# Antibody Fv variants against a DUF5348 domain-containing protein

The target is a DUF5348 domain-containing protein from Eubacteriales.

Target sequence: MKLGLCAEDAVTHNLTVVWTGLDAGELKEGEQLEIQVAGHWIEVELERDPDGGWSWRDLETGWSLKRTDVAPVSVRKIDA

Starting Fv, with heavy (HC) and light (LC) chains each numbered sequentially: VH: QITLKESGPTLVKPTQTLTLTCTFSGFSLSTDGDEDSWIRQPPGKALEWLASIFGKDIKIYNPSLKSRLTVTKDTSKNQVVLTMTNMDPVDTATYYCARRLGTKSSYWGQGTLVTVSS VL: DIQMTQSPSSLSTSVGDRVTITCRASQDIDGFLAWYQQKPGKAPKLLIYDADNLASGVASRFSGSGSGTDFTFTISSLQPEDVATYFCQQVDAFTSTFGQGTKLEIK

Predicted structure:
């Protein structure tokens, strides 16, 4: 399971990610992955908000969590 | 050839804020996924990771010290800066900056001893 | 947080002897482990990356093995210049952690 660290680029506003091994990339709208919230991993889908920001939609509950700009979020890919 | 050099005060009084600068030579700092880190080593003790910047601005801190640490990266100056607040004698250590380029390369500065005493 | 348990803490042995040092991770880190040599007053030097790959310019008597949670560092024939402290670093998690080190001395 590949672990990553995700943050929003202050200039482009794209969601950038660095994966273990220091591969860099970007997350795309509609991508499904796990994010860590308060020590727990949840399955989410990345959403583009109408204002141009980003949200995580919890796949179990349907609730959307607005991304904060302050701290990076731990992510991991869902196993195939 | 890549070199890193730590600079800053070598003596700090308790409660003061420490600011250390790591200056890179032989390459330009990039916004790729490379890691720039600060690590310290108290005399005779194990290494302790303090903070890292991945790429341009992805920052992560040692959880036990997070409230006291700030790390920044200035690519125009080829510098990474650590600020550590409320210094205490137990923070006496050699402070290193280091850079990883993928998993294959790890470059370290020579270190700077910071003594915290009144 | 990933804890790295390194053993032994210290080791005293003879020139020409085979040296073995181990690190155990508290969770699976795949092969994302590095080994370093640190001489007194000097910065650490990378010897092994990705658990079993020799870093550039490092002598072939050094080697590493393992994956998952159990890792081994070996010096096939100890030389006088190998007196140092050796330690592992896990680089799987972004909150990187180090083993406590093994101080290697010659009898």

All structures and binding effects described here are inferred by computation, and none has been measured.

## The heavy-chain loops and LC position 92

If HC G33→R is made in the starting design, binding to the target is likely to be much poorer. This CDR-H1 glycine lies just within reach of target V18, L22 and A24, and with arginine the Fv can no longer be placed reliably. A long, charged side chain probably fits badly beside such nonpolar residues. The starting design remains the current lead.

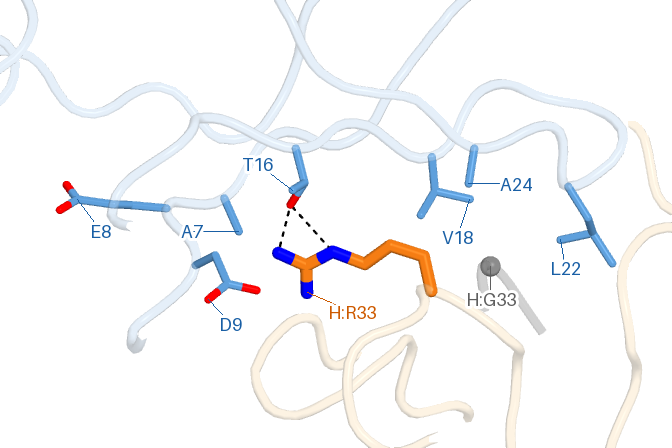
HC G33→R near target V18, L22 and A24, with the old side chain in gray, the new one in orange and target residues in blue. Only one of the repeated predictions is pictured each time, with dashes for its possible hydrogen bonds; the text follows the consensus of the predictions, so the two can differ.

With LC D92→N, predicted binding comes out about equal to that of the current lead, which stays in place. Aspartate and asparagine at this CDR-L3 position both hydrogen-bond to target T20 through their backbone. That bond does not involve the side chain, which may be why removing the negative charge matters so little.

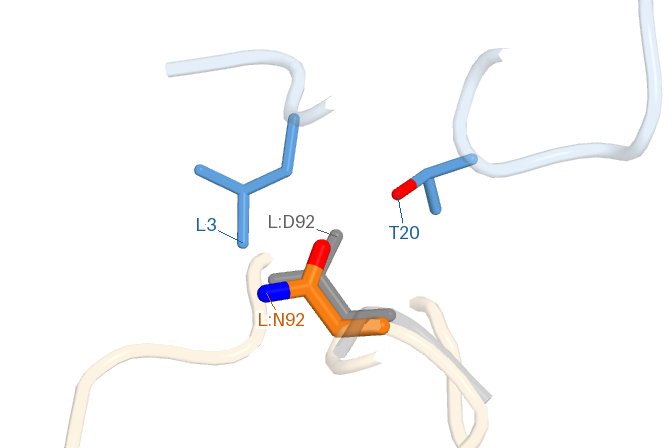
LC D92→N beside target L3 and T20.

With HC I58→N, the binder is expected to bind far less tightly. The isoleucine, in CDR-H2, rests against target L5, A7, V18 and P72, whereas the asparagine design yields no dependable model of the complex. An amide is costly to bury without hydrogen-bond partners, and these nonpolar side chains offer none, a likely reason for the loss.

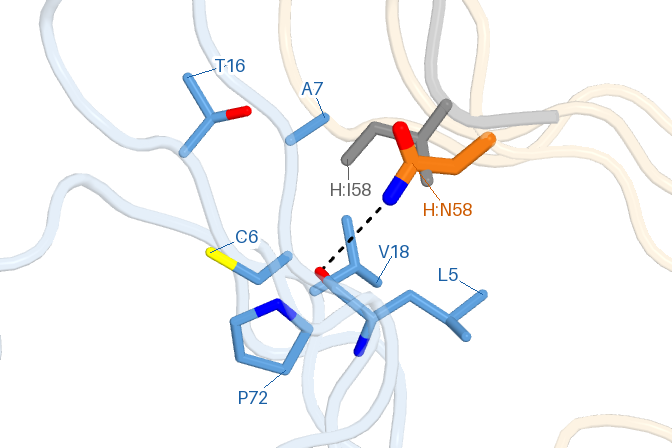
HC I58→N among target L5, A7, V18 and P72.

With LC D92→S, the modelled Fv grips the target about the same, and the substitution is not carried forward. Serine keeps the backbone hydrogen bond to target T20 and adds nothing new. As with asparagine, the result suggests that the aspartate side chain contributes little.

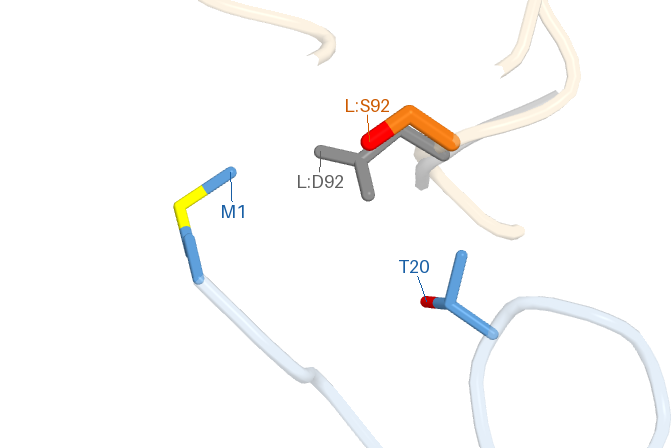
LC D92→S with target M1 and T20.

For LC D92→P, predicted affinity is diminished versus the current lead. Aspartate has its backbone bond to target T20, but the proline design has no well-defined binding geometry. Proline lacks an amide hydrogen and restricts the main chain, so it may disturb either that bond or the shape of the loop. The starting design still leads.

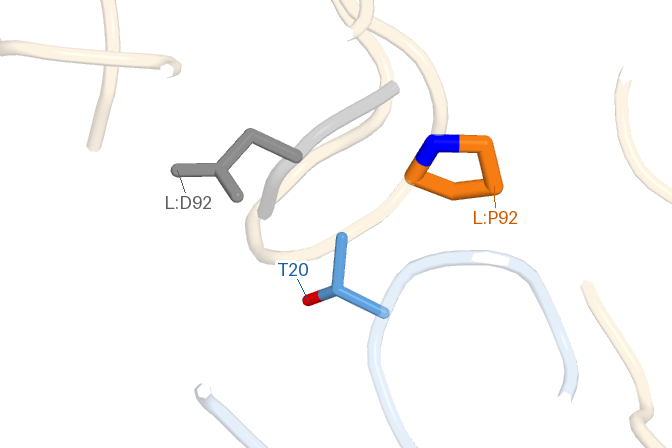
LC D92→P, overlaid on the earlier design's pose, next to target T20.

## CDR-L1 and the hydrophobic strand surface

Given LC F32→W, computed binding rises, and this design becomes the current lead. The CDR-L1 phenylalanine touches only target T20, while tryptophan covers both T20 and G21. The larger ring seems well suited to this target loop, where glycine leaves the backbone open for a flat surface to lie against.

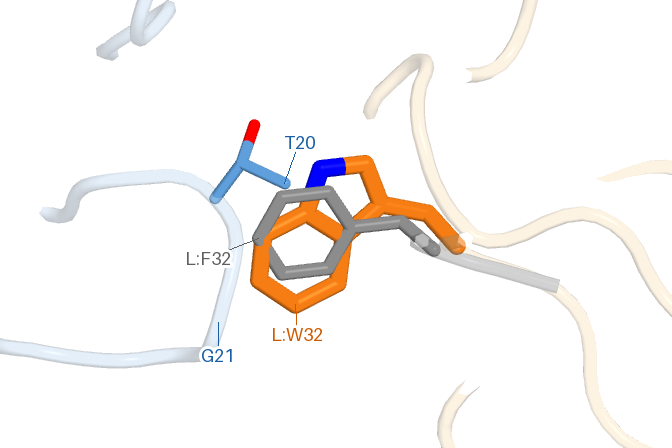
LC F32→W beside target T20 and G21.

If HC G55→V is added, binding is likely to be better. The CDR-H2 glycine has no lasting contact with the target, whereas valine meets target A24. Its neighbours also adjust: HC K56 comes against target T16, and HC I58 shifts away from target V17 and V18 toward A7 and T16. The gain could come from the added contact, from a stiffer and reseated loop, or from both. The current lead now carries LC F32→W + HC G55→V.

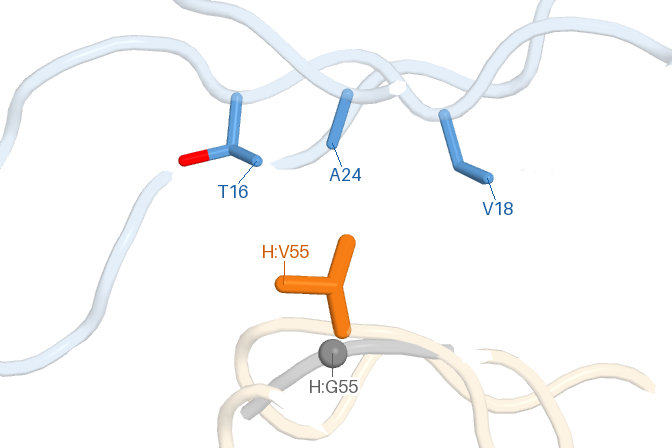
HC G55→V near target T16, V18 and A24.

With HC I58→W, modelled binding comes out far weaker than for the current lead. Isoleucine now sits among target L5, A7, T16 and P72, and replacing it with tryptophan leaves the placement of the Fv uncertain. Taken with the asparagine result, this suggests a site that selects for size and shape as well as nonpolar character.

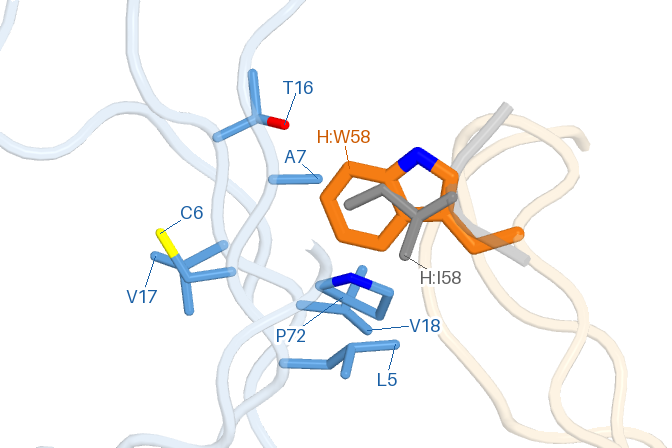
HC I58→W among target L5, A7, T16 and P72.

With LC F94→I, the binder is expected to hold the target much less tightly. This CDR-L3 phenylalanine spans target L3, G4, L5, V18 and W19, bridging separate stretches of the chain. No trustworthy complex emerges with isoleucine. Although it is also hydrophobic, its smaller, branched side chain presumably cannot cover the same surface as the ring.

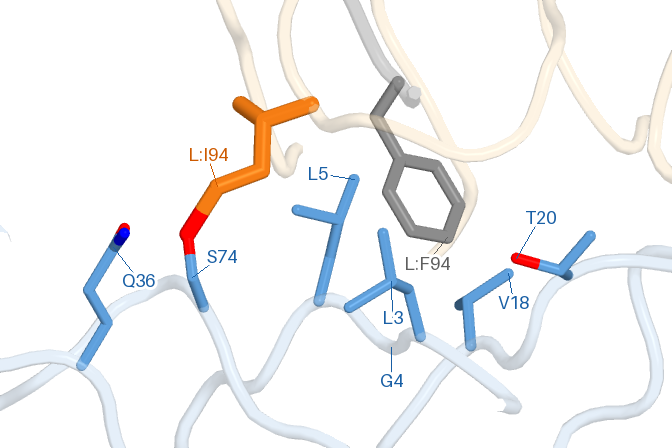
LC F94→I with target L3, G4, L5 and V18.

With HC F54→S, the Fv is predicted to grip the target far worse. The CDR-H2 phenylalanine lies on target L5, V18 and L22, on the same nonpolar surface that LC F94 uses. The serine design settles into no clear binding mode, probably because a small polar side chain leaves that patch uncovered. The current lead keeps HC F54, along with HC I58 and LC F94.

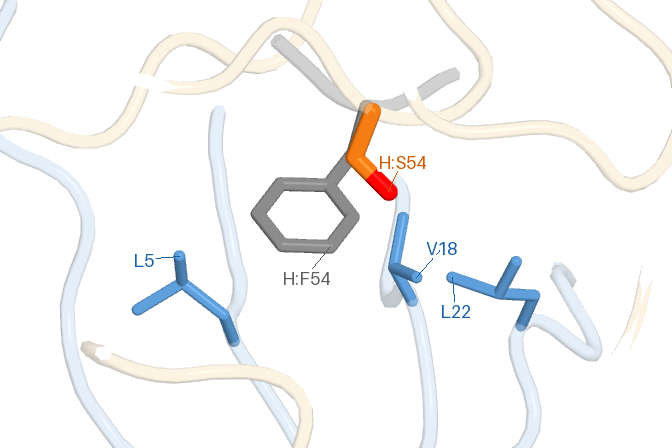
HC F54→S facing target L5, V18 and L22.

## The light chain at the target's N-terminus

For LC D92→Y, predicted affinity is improved over the current lead. Tyrosine retains the backbone hydrogen bond to target T20 and lays its side chain along target M1, K2 and L3. CDR-L1 joins in: LC D28 and LC D30 now contact target M1, and LC W32 hydrogen-bonds to the M1 backbone. The ring appears to give the target's N-terminus a surface to settle on, which aspartate, asparagine and serine are too small to supply. The current lead becomes LC F32→W + HC G55→V + LC D92→Y.

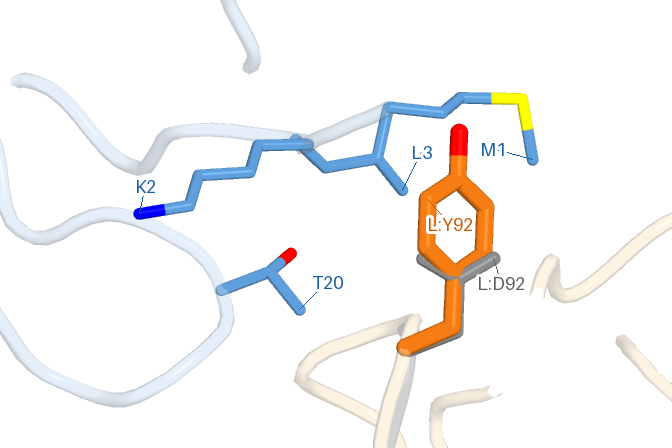
LC D92→Y alongside target M1, K2, L3 and T20.

Given LC W32→L, computed binding drops sharply. Tryptophan hydrogen-bonds to the backbone of target M1 and lies against K2, T20 and G21, while leucine reaches only T20. LC D28 and LC D30 also lose their hold on target M1, including a hydrogen bond from LC D30. Leucine has neither a broad ring nor a side-chain donor, and the surrounding contacts seem to depend on one or both.

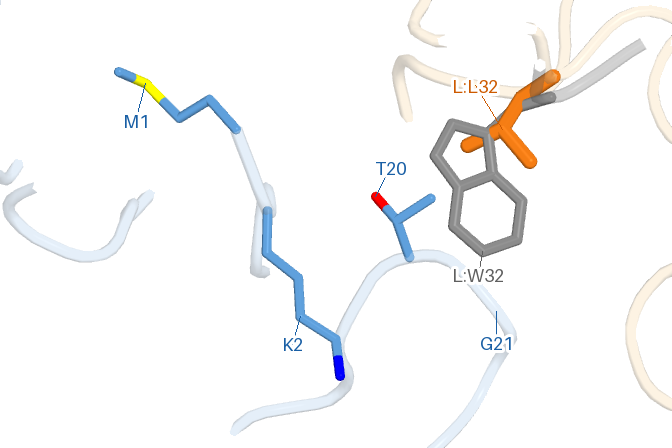
LC W32→L with target M1, K2, T20 and G21.

If LC Y92→R is made, binding is likely to be poorer. Arginine keeps the backbone bond to target T20, touches L3 and T20, and forms its own hydrogen bond to the backbone of M1. However, it gives up tyrosine's packing against target M1 and K2. LC D28 and LC D30 also stop packing against M1, and LC W32 loses its hydrogen bond there. The new polar contact apparently does not make up for the missing ring.

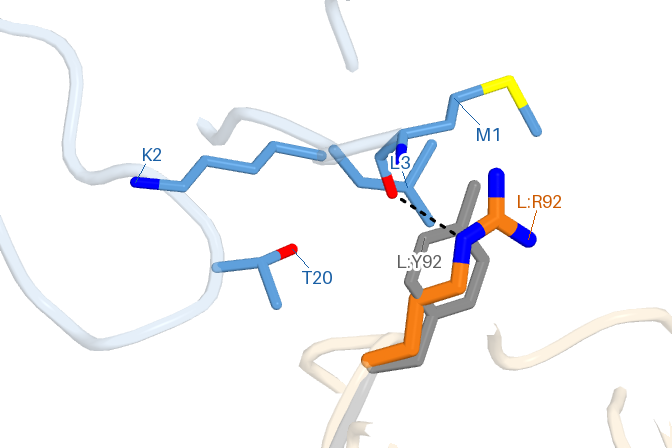
LC Y92→R near target M1, K2, L3 and T20.

With LC A93→M, predicted binding comes out weaker than for the current lead. Alanine and methionine at this CDR-L3 position both only graze target L3, so the contacts do not explain the difference. The current lead retains LC W32, Y92 and A93.

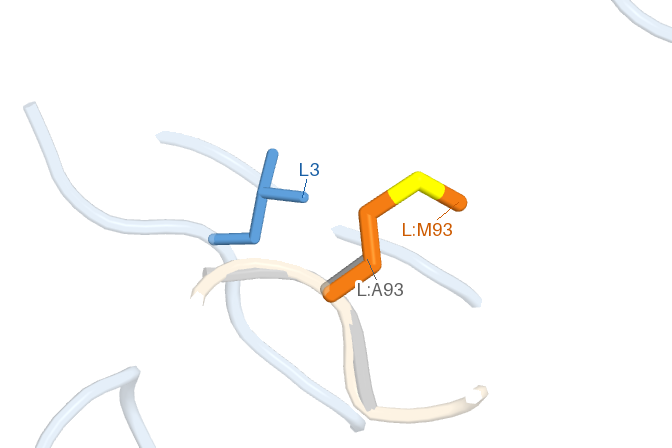
LC A93→M next to target L3.

## CDR-H2 near target A24

With HC V55→T, the binder is expected to bind about as tightly, and valine stays. In the current lead, valine makes only glancing contact with target T16, V18 and A24, and threonine similarly brushes V18 and A24. The two share a β-branched shape but differ in polarity. Valine's advantage over glycine may therefore owe more to shaping the loop than to burying nonpolar surface.

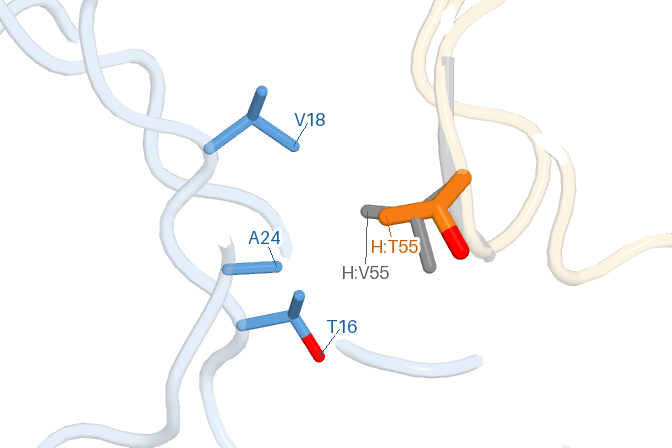
HC V55→T beside target T16, V18 and A24.

## The light chain around target M1

With LC D30→G, the modelled Fv grips the target about the same, so the current lead is unchanged. The CDR-L1 aspartate rests against target M1 and hydrogen-bonds to its backbone, while glycine hardly reaches it. These contacts seem dispensable, perhaps because an exposed hydrogen bond gains little over one made with water.

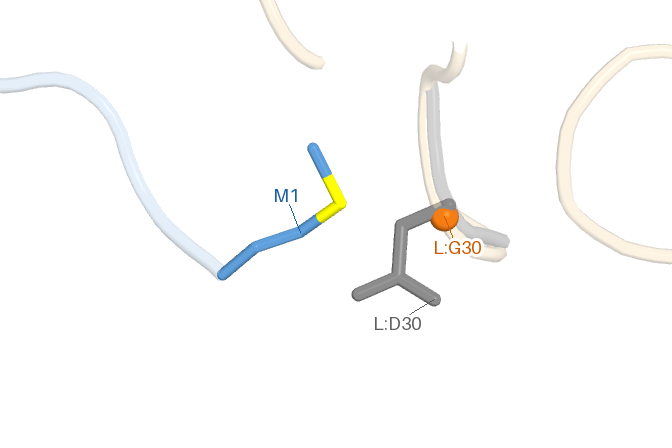
LC D30→G next to target M1.

For LC Y92→N, predicted affinity is lower than the current lead's, and tyrosine is kept. Asparagine preserves only the backbone bond to target T20. The contacts with target M1, K2 and L3 disappear, as do the packing of LC D28 and LC D30 against M1 and the hydrogen bond from LC W32. Asparagine matches aspartate in the starting design but falls short of tyrosine here, which supports the view that the ring supplies the gain.

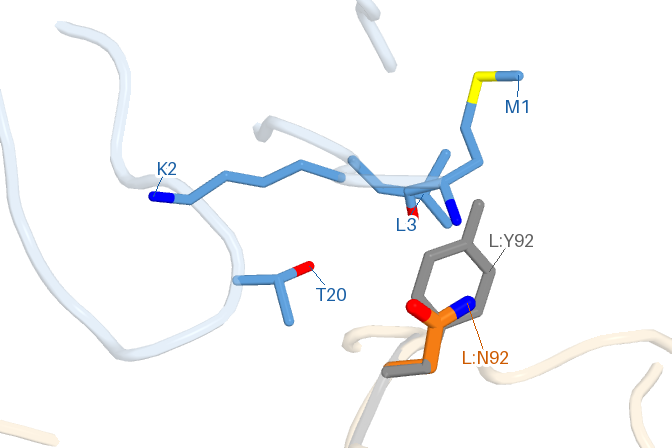
LC Y92→N with target M1, K2, L3 and T20.

## The whole interface

The best design of the series carries LC F32→W + HC G55→V + LC D92→Y. It is predicted to bind far better than the starting design, and its interface is modelled with confidence.

Its sequence: VH: QITLKESGPTLVKPTQTLTLTCTFSGFSLSTDGDEDSWIRQPPGKALEWLASIFVKDIKIYNPSLKSRLTVTKDTSKNQVVLTMTNMDPVDTATYYCARRLGTKSSYWGQGTLVTVSS VL: DIQMTQSPSSLSTSVGDRVTITCRASQDIDGWLAWYQQKPGKAPKLLIYDADNLASGVASRFSGSGSGTDFTFTISSLQPEDVATYFCQQVYAFTSTFGQGTKLEIK

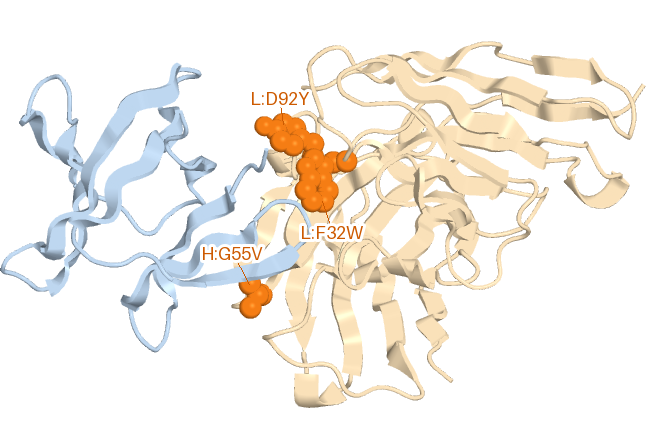
The whole complex, with the target in pale blue, the Fv in pale orange and the side chains that differ from the start as orange spheres.

The predictions favor a binder that covers the target's hydrophobic strand surface, around L5, A7, V18 and L22, with closely fitting nonpolar side chains. That means phenylalanine at HC 54 and LC 94, and a medium-sized aliphatic residue, isoleucine, at HC 58. In the modelled complex, HC D34, E35 and R100 also meet target L22, HC I60 meets target L5, and HC K56 forms a salt bridge with target D9, though no substitution tests these positions.

At the target's N-terminus and its T20–G21 loop, the predictions favor large aromatic side chains: tryptophan at LC 32 and tyrosine at LC 92, with the backbone of LC 92 free to bond to target T20. HC 55 does best with a small β-branched residue, either valine or threonine, while LC 30 tolerates losing its side chain.

The changes to avoid, by the same predictions, are small polar residues at HC 54 or HC 58, an oversized ring at HC 58, arginine at HC 33, and aliphatic replacements for the rings at LC 32 and LC 94. Methionine at LC 93 and proline at LC 92 are also disfavored, as is trading LC Y92 for arginine or a short polar side chain.